User: I want to learn what makes a binder better against one target, 7,8-dihydroneopterin aldolase from Pseudomonadota, working from these two sequences.
Target: MDKIFIKGLRFDAILGVYEWERLSTQTIVLDLELMVDNRVAASKDAISDALDYAKAAEMAQRIAVEGKYQLVETLAEAIATRLAGEFQVPWMKIRVTKPDALANADGVGVEIVRDYR
Starting binder: SKLERLEEEIIRLEIIIALLMEILEELKKNGGEANEAEIAALEAFLRHNMRKLARVERRDAEEAARQ

Backbone model:
Amino acid sequence: MDKIFIKGLRFDAILGVYEWERLSTQTIVLDLELMVDNRVAASKDAISDALDYAKAAEMAQRIAVEGKYQLVETLAEAIATRLAGEFQVPWMKIRVTKPDALANADGVGVEIVRDYR
Amino acid sequence: SKLERLEEEIIRLEIIIALLMEILEELKKNGGEANEAEIAALEAFLRHNMRKLARVERRDAEEAARQ
């Protein structure tokens, strides 16, 4: 199965349930895997036929920054729903990581898989 | 201006850090072991904001030197 991936998309956003977490942004890291059929784009060598991963990344980041979500699960679901609707992606995996949330861990978060086929 | 925006951000972060420190003291005083997870999370969040302040202070100093 062919996939486009965006690894380590890093930006600042408000994300968390504690009231003090909502006073300032924190680093968020997104990892996205989006199912595609690359054979059409490869056969023509044309970017117009490929999934626009730059636009997908920008949309995912905008959802996170504007949404100011409490739960990492809610953010992941919002990204999946919006990307599925905008890019006709039939399957995706999304990981949301808070790399600075625990002092003795490299990060905490959620990974979801959504199959719209 | 860019200097003014950086200096405003420094003031904002200093206020936030002071507030976070006050909240941390209150959690330790009123909660003890019941708040251990929240205290640990707040300590990590406080460190994150202190690092952010240091970065903004560095950018401010660099911009001031250009002018």
Where does the binder sit?

Advisor: It is a 67-residue minibinder that meets the target, a folate-pathway enzyme, through two helices. On the target, the site combines a short helical stretch with Trp20, Glu21 and Leu23, the strand residues Asp12 and Gln26, and loops holding Tyr18, Ser24, Thr25 and Asp100 to Ala103. In the starting model, Ile16, Leu19 and Ile23 on binder helix 1 lie against this surface, as do Glu38, Ala41, Leu42, Phe45, His48, Asn49, Arg51 and Lys52 on helix 2. Nothing here was tested in a lab: the structures are computed, and each effect is called from how a structure prediction model scores the interface.

User: Start with His48 to Asn, on helix 2. What does it do?

Advisor: The modelled interface improves, so Asn48 enters the parent sequence. His48 hydrogen-bonds to the target's Asp100 and to the backbone of Thr25, and it also touches Gln26. Asn48 keeps only a contact with Asp100. The shorter contact list doesn't explain the gain; at most, a smaller polar side chain may suit this polar patch.

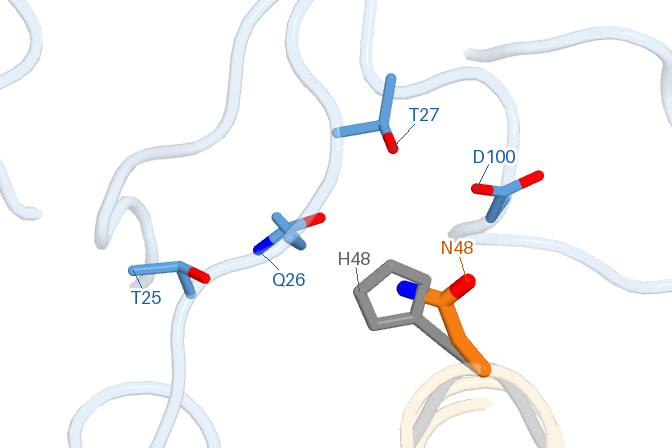
Close-up of His48 to Asn, with the old side chain in gray, the new one in orange and the target's Thr25, Gln26, Thr27 and Asp100 in blue. Throughout, dashed lines are the polar contacts of just the one model drawn; only those that persist from model to model count as bonds in the text.

User: Next is Phe45 to Leu, further back along helix 2. How does that design fare?

Advisor: The modelled interface deteriorates sharply, and the parent sequence keeps Phe45. That ring rests on the target's Trp20, Glu21 and Ser24. Leu45 still reaches Trp20 and Glu21 but trades Ser24 for Gln26. Elsewhere the binder even gains contacts: Ala41 with Tyr18, Ala44 with Ala101, and Arg47 with the backbone of Asp100. Those don't make up for the change, probably because leucine has no aromatic ring to set against Trp20.

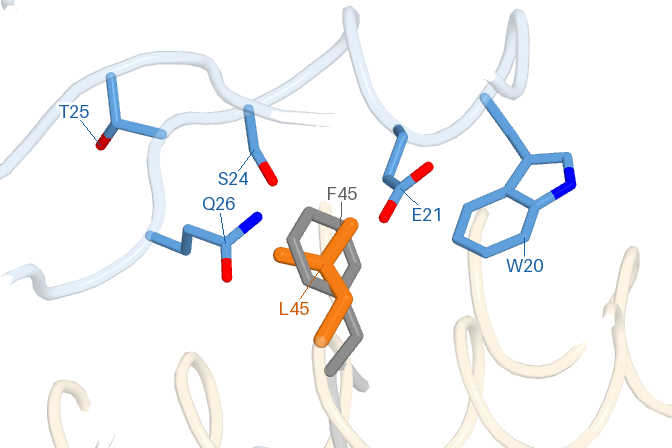
Close-up of Phe45 to Leu, with the target's Trp20, Glu21, Ser24, Thr25 and Gln26.

User: Leu42 also faces the target's Trp20. What if Leu42 becomes Phe?

Advisor: This mutation makes the modelled interface deteriorate, and Leu42 stays. Phe42 still lies against Trp20, but helix 1 shifts its contacts: Ile16 loses Ser24 and Ile23 loses Trp20, while Leu20 picks up Leu23. The likely reason is size, with the bulkier ring disturbing the neighbours that share this surface.

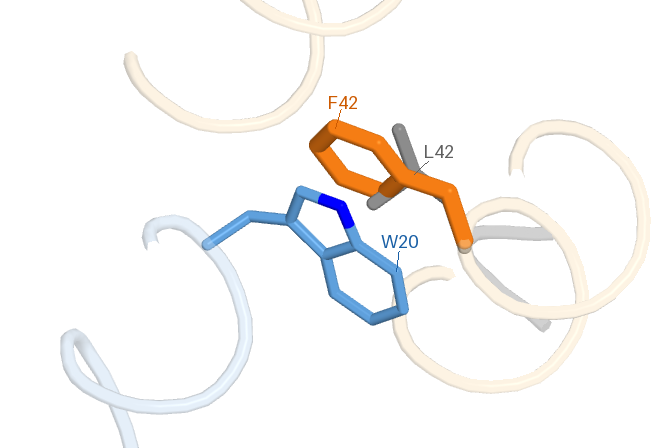
Close-up of Leu42 to Phe, with the target's Trp20.

User: Now four mutations at once: Leu20 to Val on helix 1, with Glu38 to Ala, Leu42 to Tyr and Asn49 to Phe on helix 2.

Advisor: Together they cause a sharp deterioration in the modelled interface, so none is carried forward. In the parent sequence, Leu20 and Leu42 rest on the target's Trp20, Glu38 touches Tyr18 and Trp20 and hydrogen-bonds to Trp20, and Asn49 hydrogen-bonds to Ser24. The variant has no reliably predicted placement, so its new contacts can't be read. All four positions touch the target, and this design alone can't say which mutation does the harm.

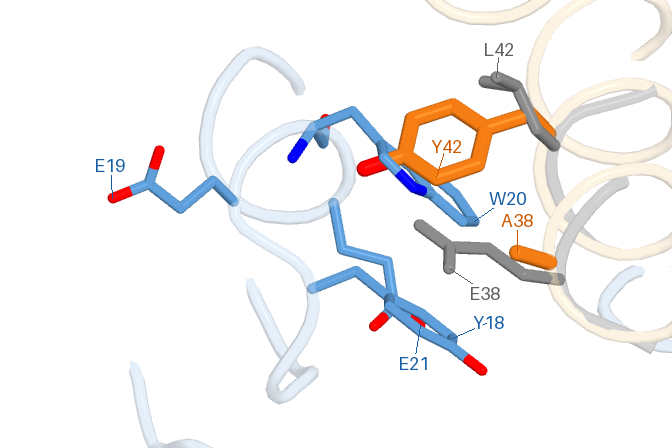
Close-up of Leu42 to Tyr and Glu38 to Ala, with the variant laid onto the earlier design's pose beside the target's Tyr18, Glu19, Trp20 and Glu21.

User: What about Asp60 to Tyr, near the far end of helix 2?

Advisor: The modelled interface stays about the same, and the parent sequence is left as it is. Neither Asp60 nor Tyr60 makes a lasting contact with the target. With nothing of the target in reach, a change from a charge to an aromatic ring has little to act on.

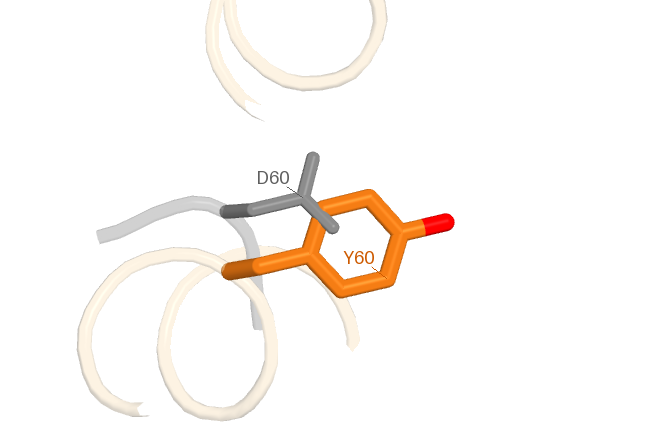
Close-up of Asp60 to Tyr, where no target residue is close enough to be drawn.

User: Asn49 hydrogen-bonds to the target's Ser24. Suppose it becomes Gly.

Advisor: The modelled interface gets worse, and Asn49 is retained. Glycine has no side chain to offer Ser24, so that hydrogen bond disappears. Lys52 also loses its bond to the backbone of the target's Thr25, while Phe45 gains a contact with Gln26. The lost polar contact is a plausible cause, though glycine also tends to loosen a helix.

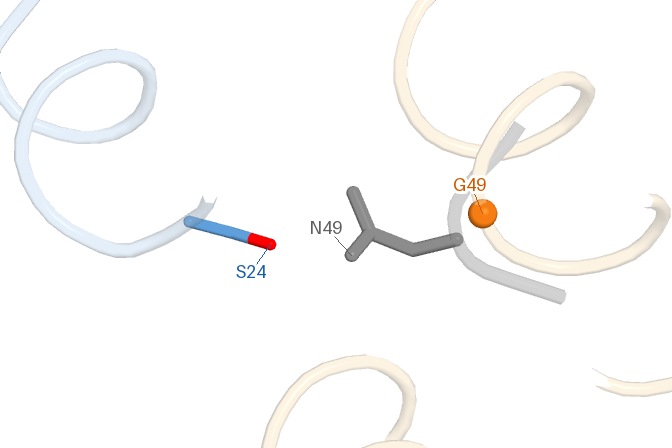
Close-up of Asn49 to Gly, with the target's Ser24.

User: Leu42 to Tyr appeared earlier among four mutations. What does it do by itself?

Advisor: On its own it still makes the modelled interface deteriorate sharply, and the parent sequence keeps Leu42. The leucine lies against the target's Trp20; for Tyr42 the model settles on no trustworthy position. Like phenylalanine here, tyrosine is bulkier than leucine, so crowding is a reasonable inference. This mutation alone is enough to do serious predicted damage, whatever the other three contributed.

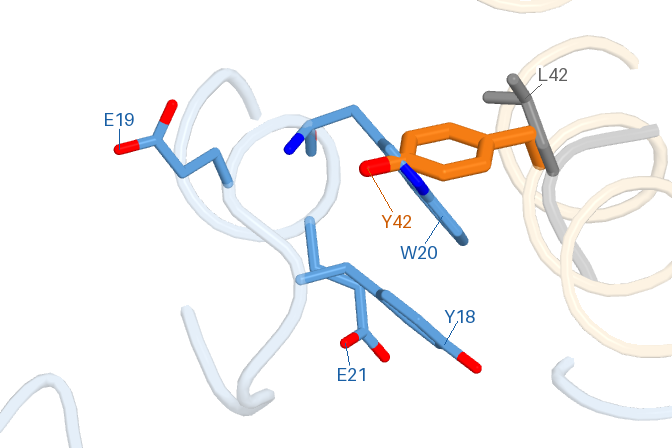
Close-up of Leu42 to Tyr, with the variant laid onto the earlier design's pose beside the target's Tyr18, Glu19, Trp20 and Glu21.

User: Back to Phe45. Could a long charged side chain work there, as in Phe45 to Arg?

Advisor: The modelled interface deteriorates, though less severely than with leucine, and Phe45 remains. Arg45 holds on to the target's Trp20, gives up Glu21 and Ser24, and reaches Gln26. Nearby, Asn49 loses its hydrogen bond to Ser24 and Lys52 loses its bonds to Thr25, while Ala44 gains a contact with Ala103. Arginine, like leucine, lacks the aromatic ring, which may be what this spot misses.

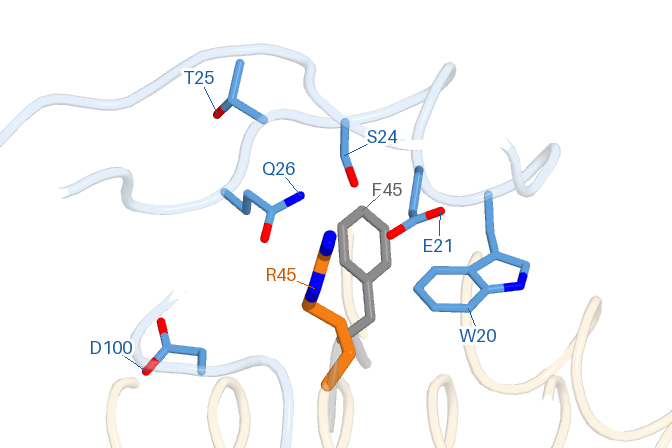
Close-up of Phe45 to Arg, with the target's Trp20, Glu21, Ser24, Thr25, Gln26 and Asp100.

User: Ala41 is a small residue resting on the target's Trp20. What happens with Ala41 to Leu?

Advisor: Here the modelled interface improves, and Leu41 joins Asn48 in the parent sequence. Where Ala41 touches only Trp20, Leu41 reaches Tyr18, Trp20 and Leu102 of the target. On helix 1, Leu19 gives up its contact with Leu23. The larger greasy side chain probably helps by covering more of the target's nonpolar surface.

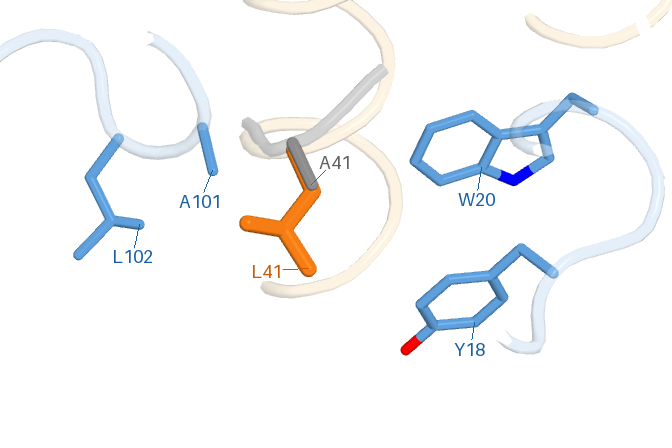
Close-up of Ala41 to Leu, with the target's Tyr18, Trp20, Ala101 and Leu102.

User: Another set of four: Ile16 to Val on helix 1, and Ala34 to Glu, Ala44 to Val and Arg59 to Glu on helix 2.

Advisor: The modelled interface improves again, and all four mutations enter the parent sequence. Val16 lies against the target's Leu23, where Ile16 met Ser24. Val44 settles on Ala103, where Ala44 made only light contact with Asp100, Ala101 and Ala103. Positions 34 and 59 have no steady contact before or after. Asn48 loses its packing against Asp100, and Lys52 its bond to the backbone of Thr25. The firmer nonpolar contact at 44 may help, but the four were never separated, so none can take the credit.

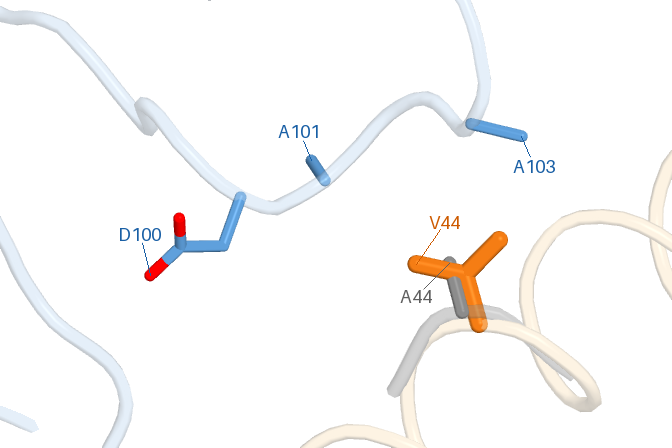
Close-up of Ala44 to Val, with the target's Asp100, Ala101 and Ala103.

User: From that parent, take Leu13 to Ile, Val16 to Ala, Leu41 to Arg and Asn48 to Ala together.

Advisor: This combination sharply worsens the modelled interface, and the parent sequence stands. In the parent, Leu13 just grazes the target's Ser24, Val16 rests on Leu23, Leu41 covers Tyr18 and Trp20, and Asn48 hydrogen-bonds to the backbone of Asp100. The variant's placement is too uncertain to yield contacts. Replacing greasy Leu41 with a charged residue is a plausible contributor, but the mutations can't be told apart.

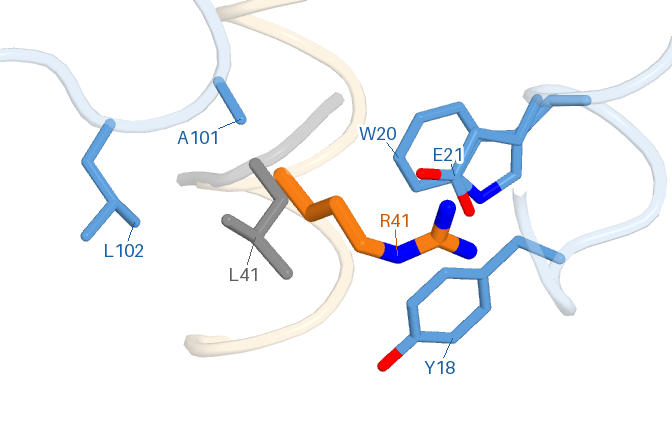
Close-up of Leu41 to Arg, with the variant laid onto the earlier design's pose beside the target's Tyr18, Trp20, Glu21, Ala101 and Leu102.

User: And Glu22 to Arg on helix 1, with Val44 to Thr, Arg51 to Lys and Asp60 to Tyr on helix 2?

Advisor: Again the modelled interface deteriorates sharply, and nothing is carried forward. Of the four, only Val44 has a steady contact in the parent sequence, with the target's Ala103. Arg51 formed a salt bridge with Asp100 in the starting design but no longer holds one. Asp60 to Tyr was neutral when tried alone in an earlier parent. Threonine is more polar than valine, which may suit Ala103 less, yet with no dependable pose the cause stays open.

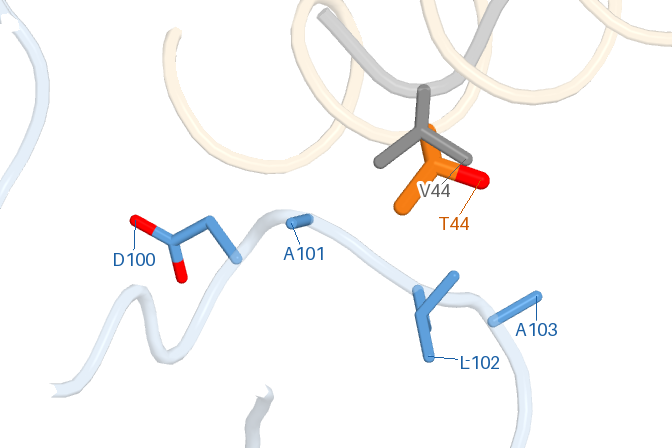
Close-up of Val44 to Thr, with the target's Asp100, Ala101, Leu102 and Ala103.

User: Asn49 to Phe was also part of an earlier group. What does it do alone?

Advisor: Alone, it leads to a sharp deterioration of the modelled interface, so Asn49 stays. Asn49 hydrogen-bonds to the target's Ser24, and phenylalanine's side chain can't form such a bond. It is also much bulkier, and the model finds no convincing pose for it. Glycine, which can't make that side-chain bond either, does less predicted damage, so bulk may add to the problem.

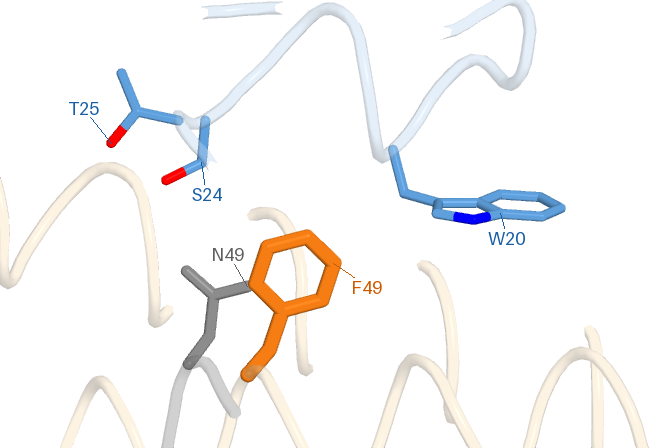
Close-up of Asn49 to Phe, with the target's Trp20, Ser24 and Thr25.

User: Try Val16 to Leu, Glu38 to Asp, Leu42 to Glu and Phe45 to Leu in one design.

Advisor: The modelled interface suffers a large deterioration, and the parent sequence is unchanged. All four positions carry contacts there: Val16 with the target's Leu23, Glu38 with Tyr18 and Trp20, Leu42 with Trp20, and Phe45 with Trp20, Glu21 and Ser24. No clear pose emerges for the variant. Phe45 to Leu did large predicted harm alone in an earlier parent, so it may well contribute, but the shares of the other three are unknown.

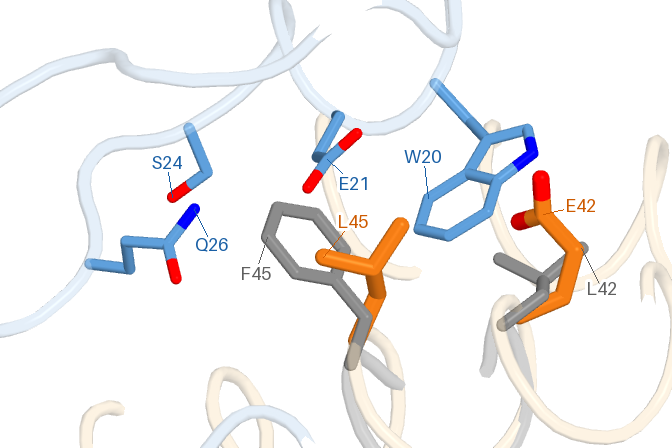
Close-up of Phe45 to Leu and Leu42 to Glu, with the variant laid onto the earlier design's pose beside the target's Trp20, Glu21, Ser24 and Gln26.

User: A related set is Leu19 to Phe, Glu38 to Asp, Val44 to Ile and Phe45 to Leu.

Advisor: It also makes the modelled interface much worse, and the parent sequence holds. Leu19 makes only slight contact with the target's Leu23, while Glu38, Val44 and Phe45 are all engaged. The variant's pose can't be trusted. The loss of Phe45 is again a likely contributor; whether isoleucine at 44 or aspartate at 38 helps or hurts can't be judged from this design.

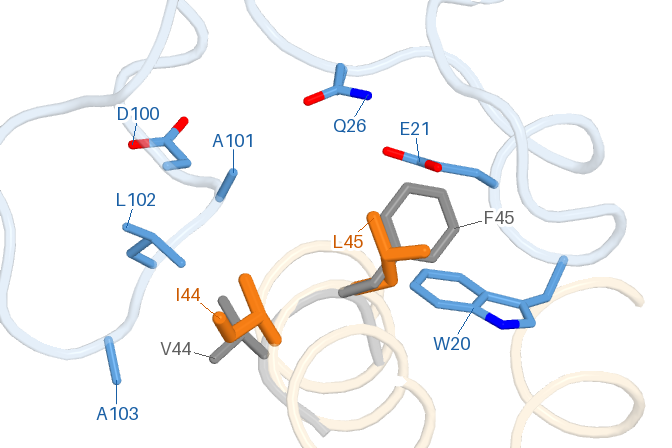
Close-up of Phe45 to Leu and Val44 to Ile, with the variant laid onto the earlier design's pose beside the target's Trp20, Glu21, Gln26, Asp100, Ala101, Leu102 and Ala103.

User: What does Glu25 to Ala do, on helix 1?

Advisor: Very little: the modelled interface holds steady, and Glu25 stays in the parent sequence. Neither residue has a steady contact with the target, so removing this charge changes nothing that the interface visibly relies on.

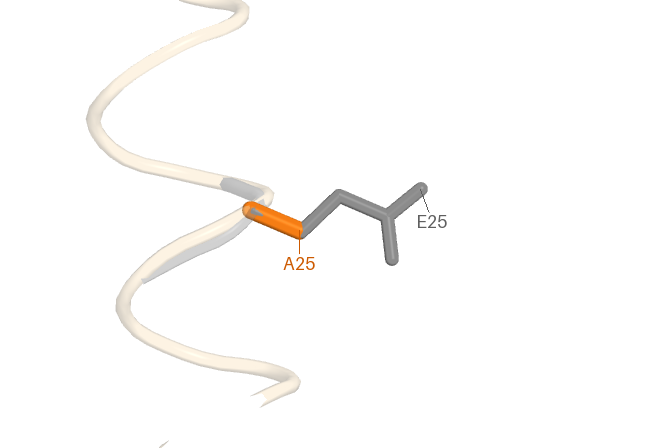
Close-up of Glu25 to Ala, where no target residue is close enough to be drawn.

User: And Arg12 to Asn, earlier on helix 1?

Advisor: The modelled interface is about as good as before, and Arg12 is kept. Arg12 only brushes the target's Leu23 and Ser24, and the shorter Asn12 has no steady contact at all. So slight a touch was probably contributing little.

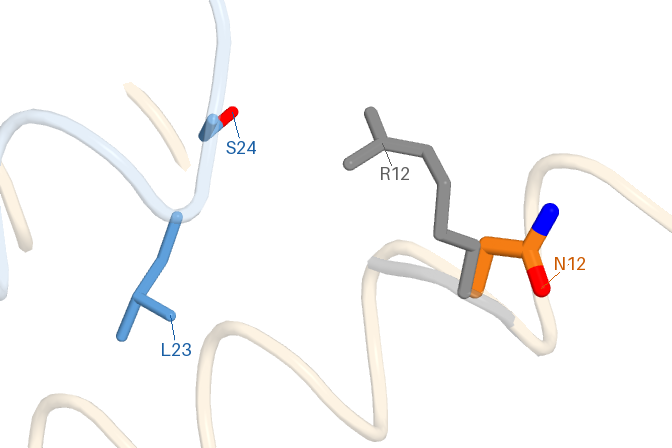
Close-up of Arg12 to Asn, with the target's Leu23 and Ser24.

User: Glu38 has changed only in groups so far. What about Glu38 to Asn alone?

Advisor: The modelled interface deteriorates, and the parent sequence keeps Glu38. Glu38 touches the target's Tyr18 and Trp20 and hydrogen-bonds to Trp20; Asn38 keeps only packing against Trp20. Around it, Val16 loses Leu23, while Ile23 and Leu41 both lose Trp20, and Ile23 turns to Glu19. Asparagine is shorter and uncharged, so it probably can't do all that glutamate does here.

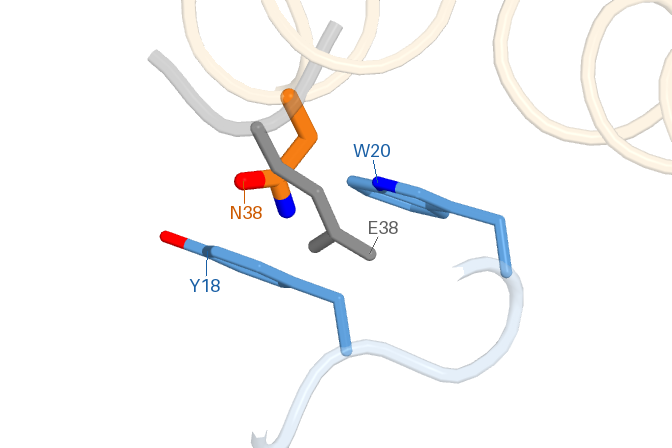
Close-up of Glu38 to Asn, with the target's Tyr18 and Trp20.

User: Which design is best overall, then?

Advisor: It is the parent sequence as it now stands, with Val16, Glu34, Leu41, Val44, Asn48 and Glu59. Its modelled interface is far better than the starting design's, and the model is confident in its pose.
Final binder: SKLERLEEEIIRLEIVIALLMEILEELKKNGGEENEAEIALLEVFLRNNMRKLARVEREDAEEAARQ

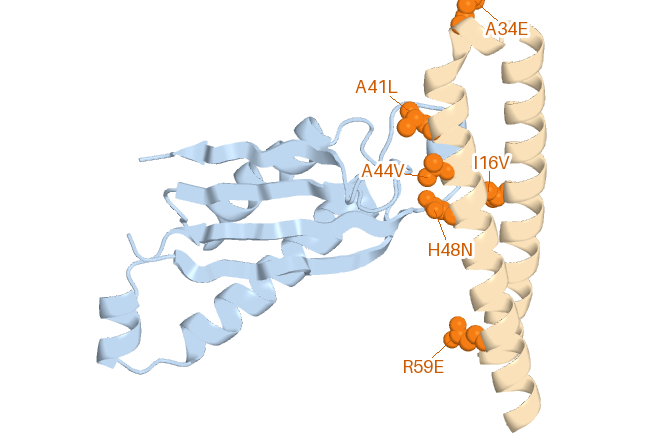
The whole final complex, with the target in pale blue, the binder in pale orange and the side chains that differ from the start as orange spheres.

User: So what does this target want from a binder?

Advisor: Above all, the predictions favor covering the target's Trp20 with nonpolar side chains from both helices. Leu20 and Ile23 do this from helix 1, and Leu41, Leu42 and Phe45 from helix 2. Each position has its own preference. Position 45 favors an aromatic ring, as both leucine and arginine are predicted to be worse. Position 42 favors leucine over the bulkier phenylalanine and tyrosine. Position 41 gains from leucine in place of alanine.

Polar contacts belong around that greasy center. Glu38 pairs with Tyr18 and Trp20, and asparagine is a poorer substitute. Asn49 bonds to Ser24, and both glycine and phenylalanine lose out there. Asn48 is favored over histidine next to Asp100, though the contacts don't show why. In the final model Lys52 also forms a salt bridge with Asp12 and a hydrogen bond to Thr25, but it was never varied.

Other lessons are softer. Valine at 16 and 44 fits against Leu23 and Ala103, but it arrived alongside two other mutations, so its own value is unproven. Positions 12, 25 and 60 tolerated single changes, which suggests that they matter little to the interface. What the predictions advise against is extra bulk at 42 or 49, losing the ring at 45, and shortening Glu38 to asparagine.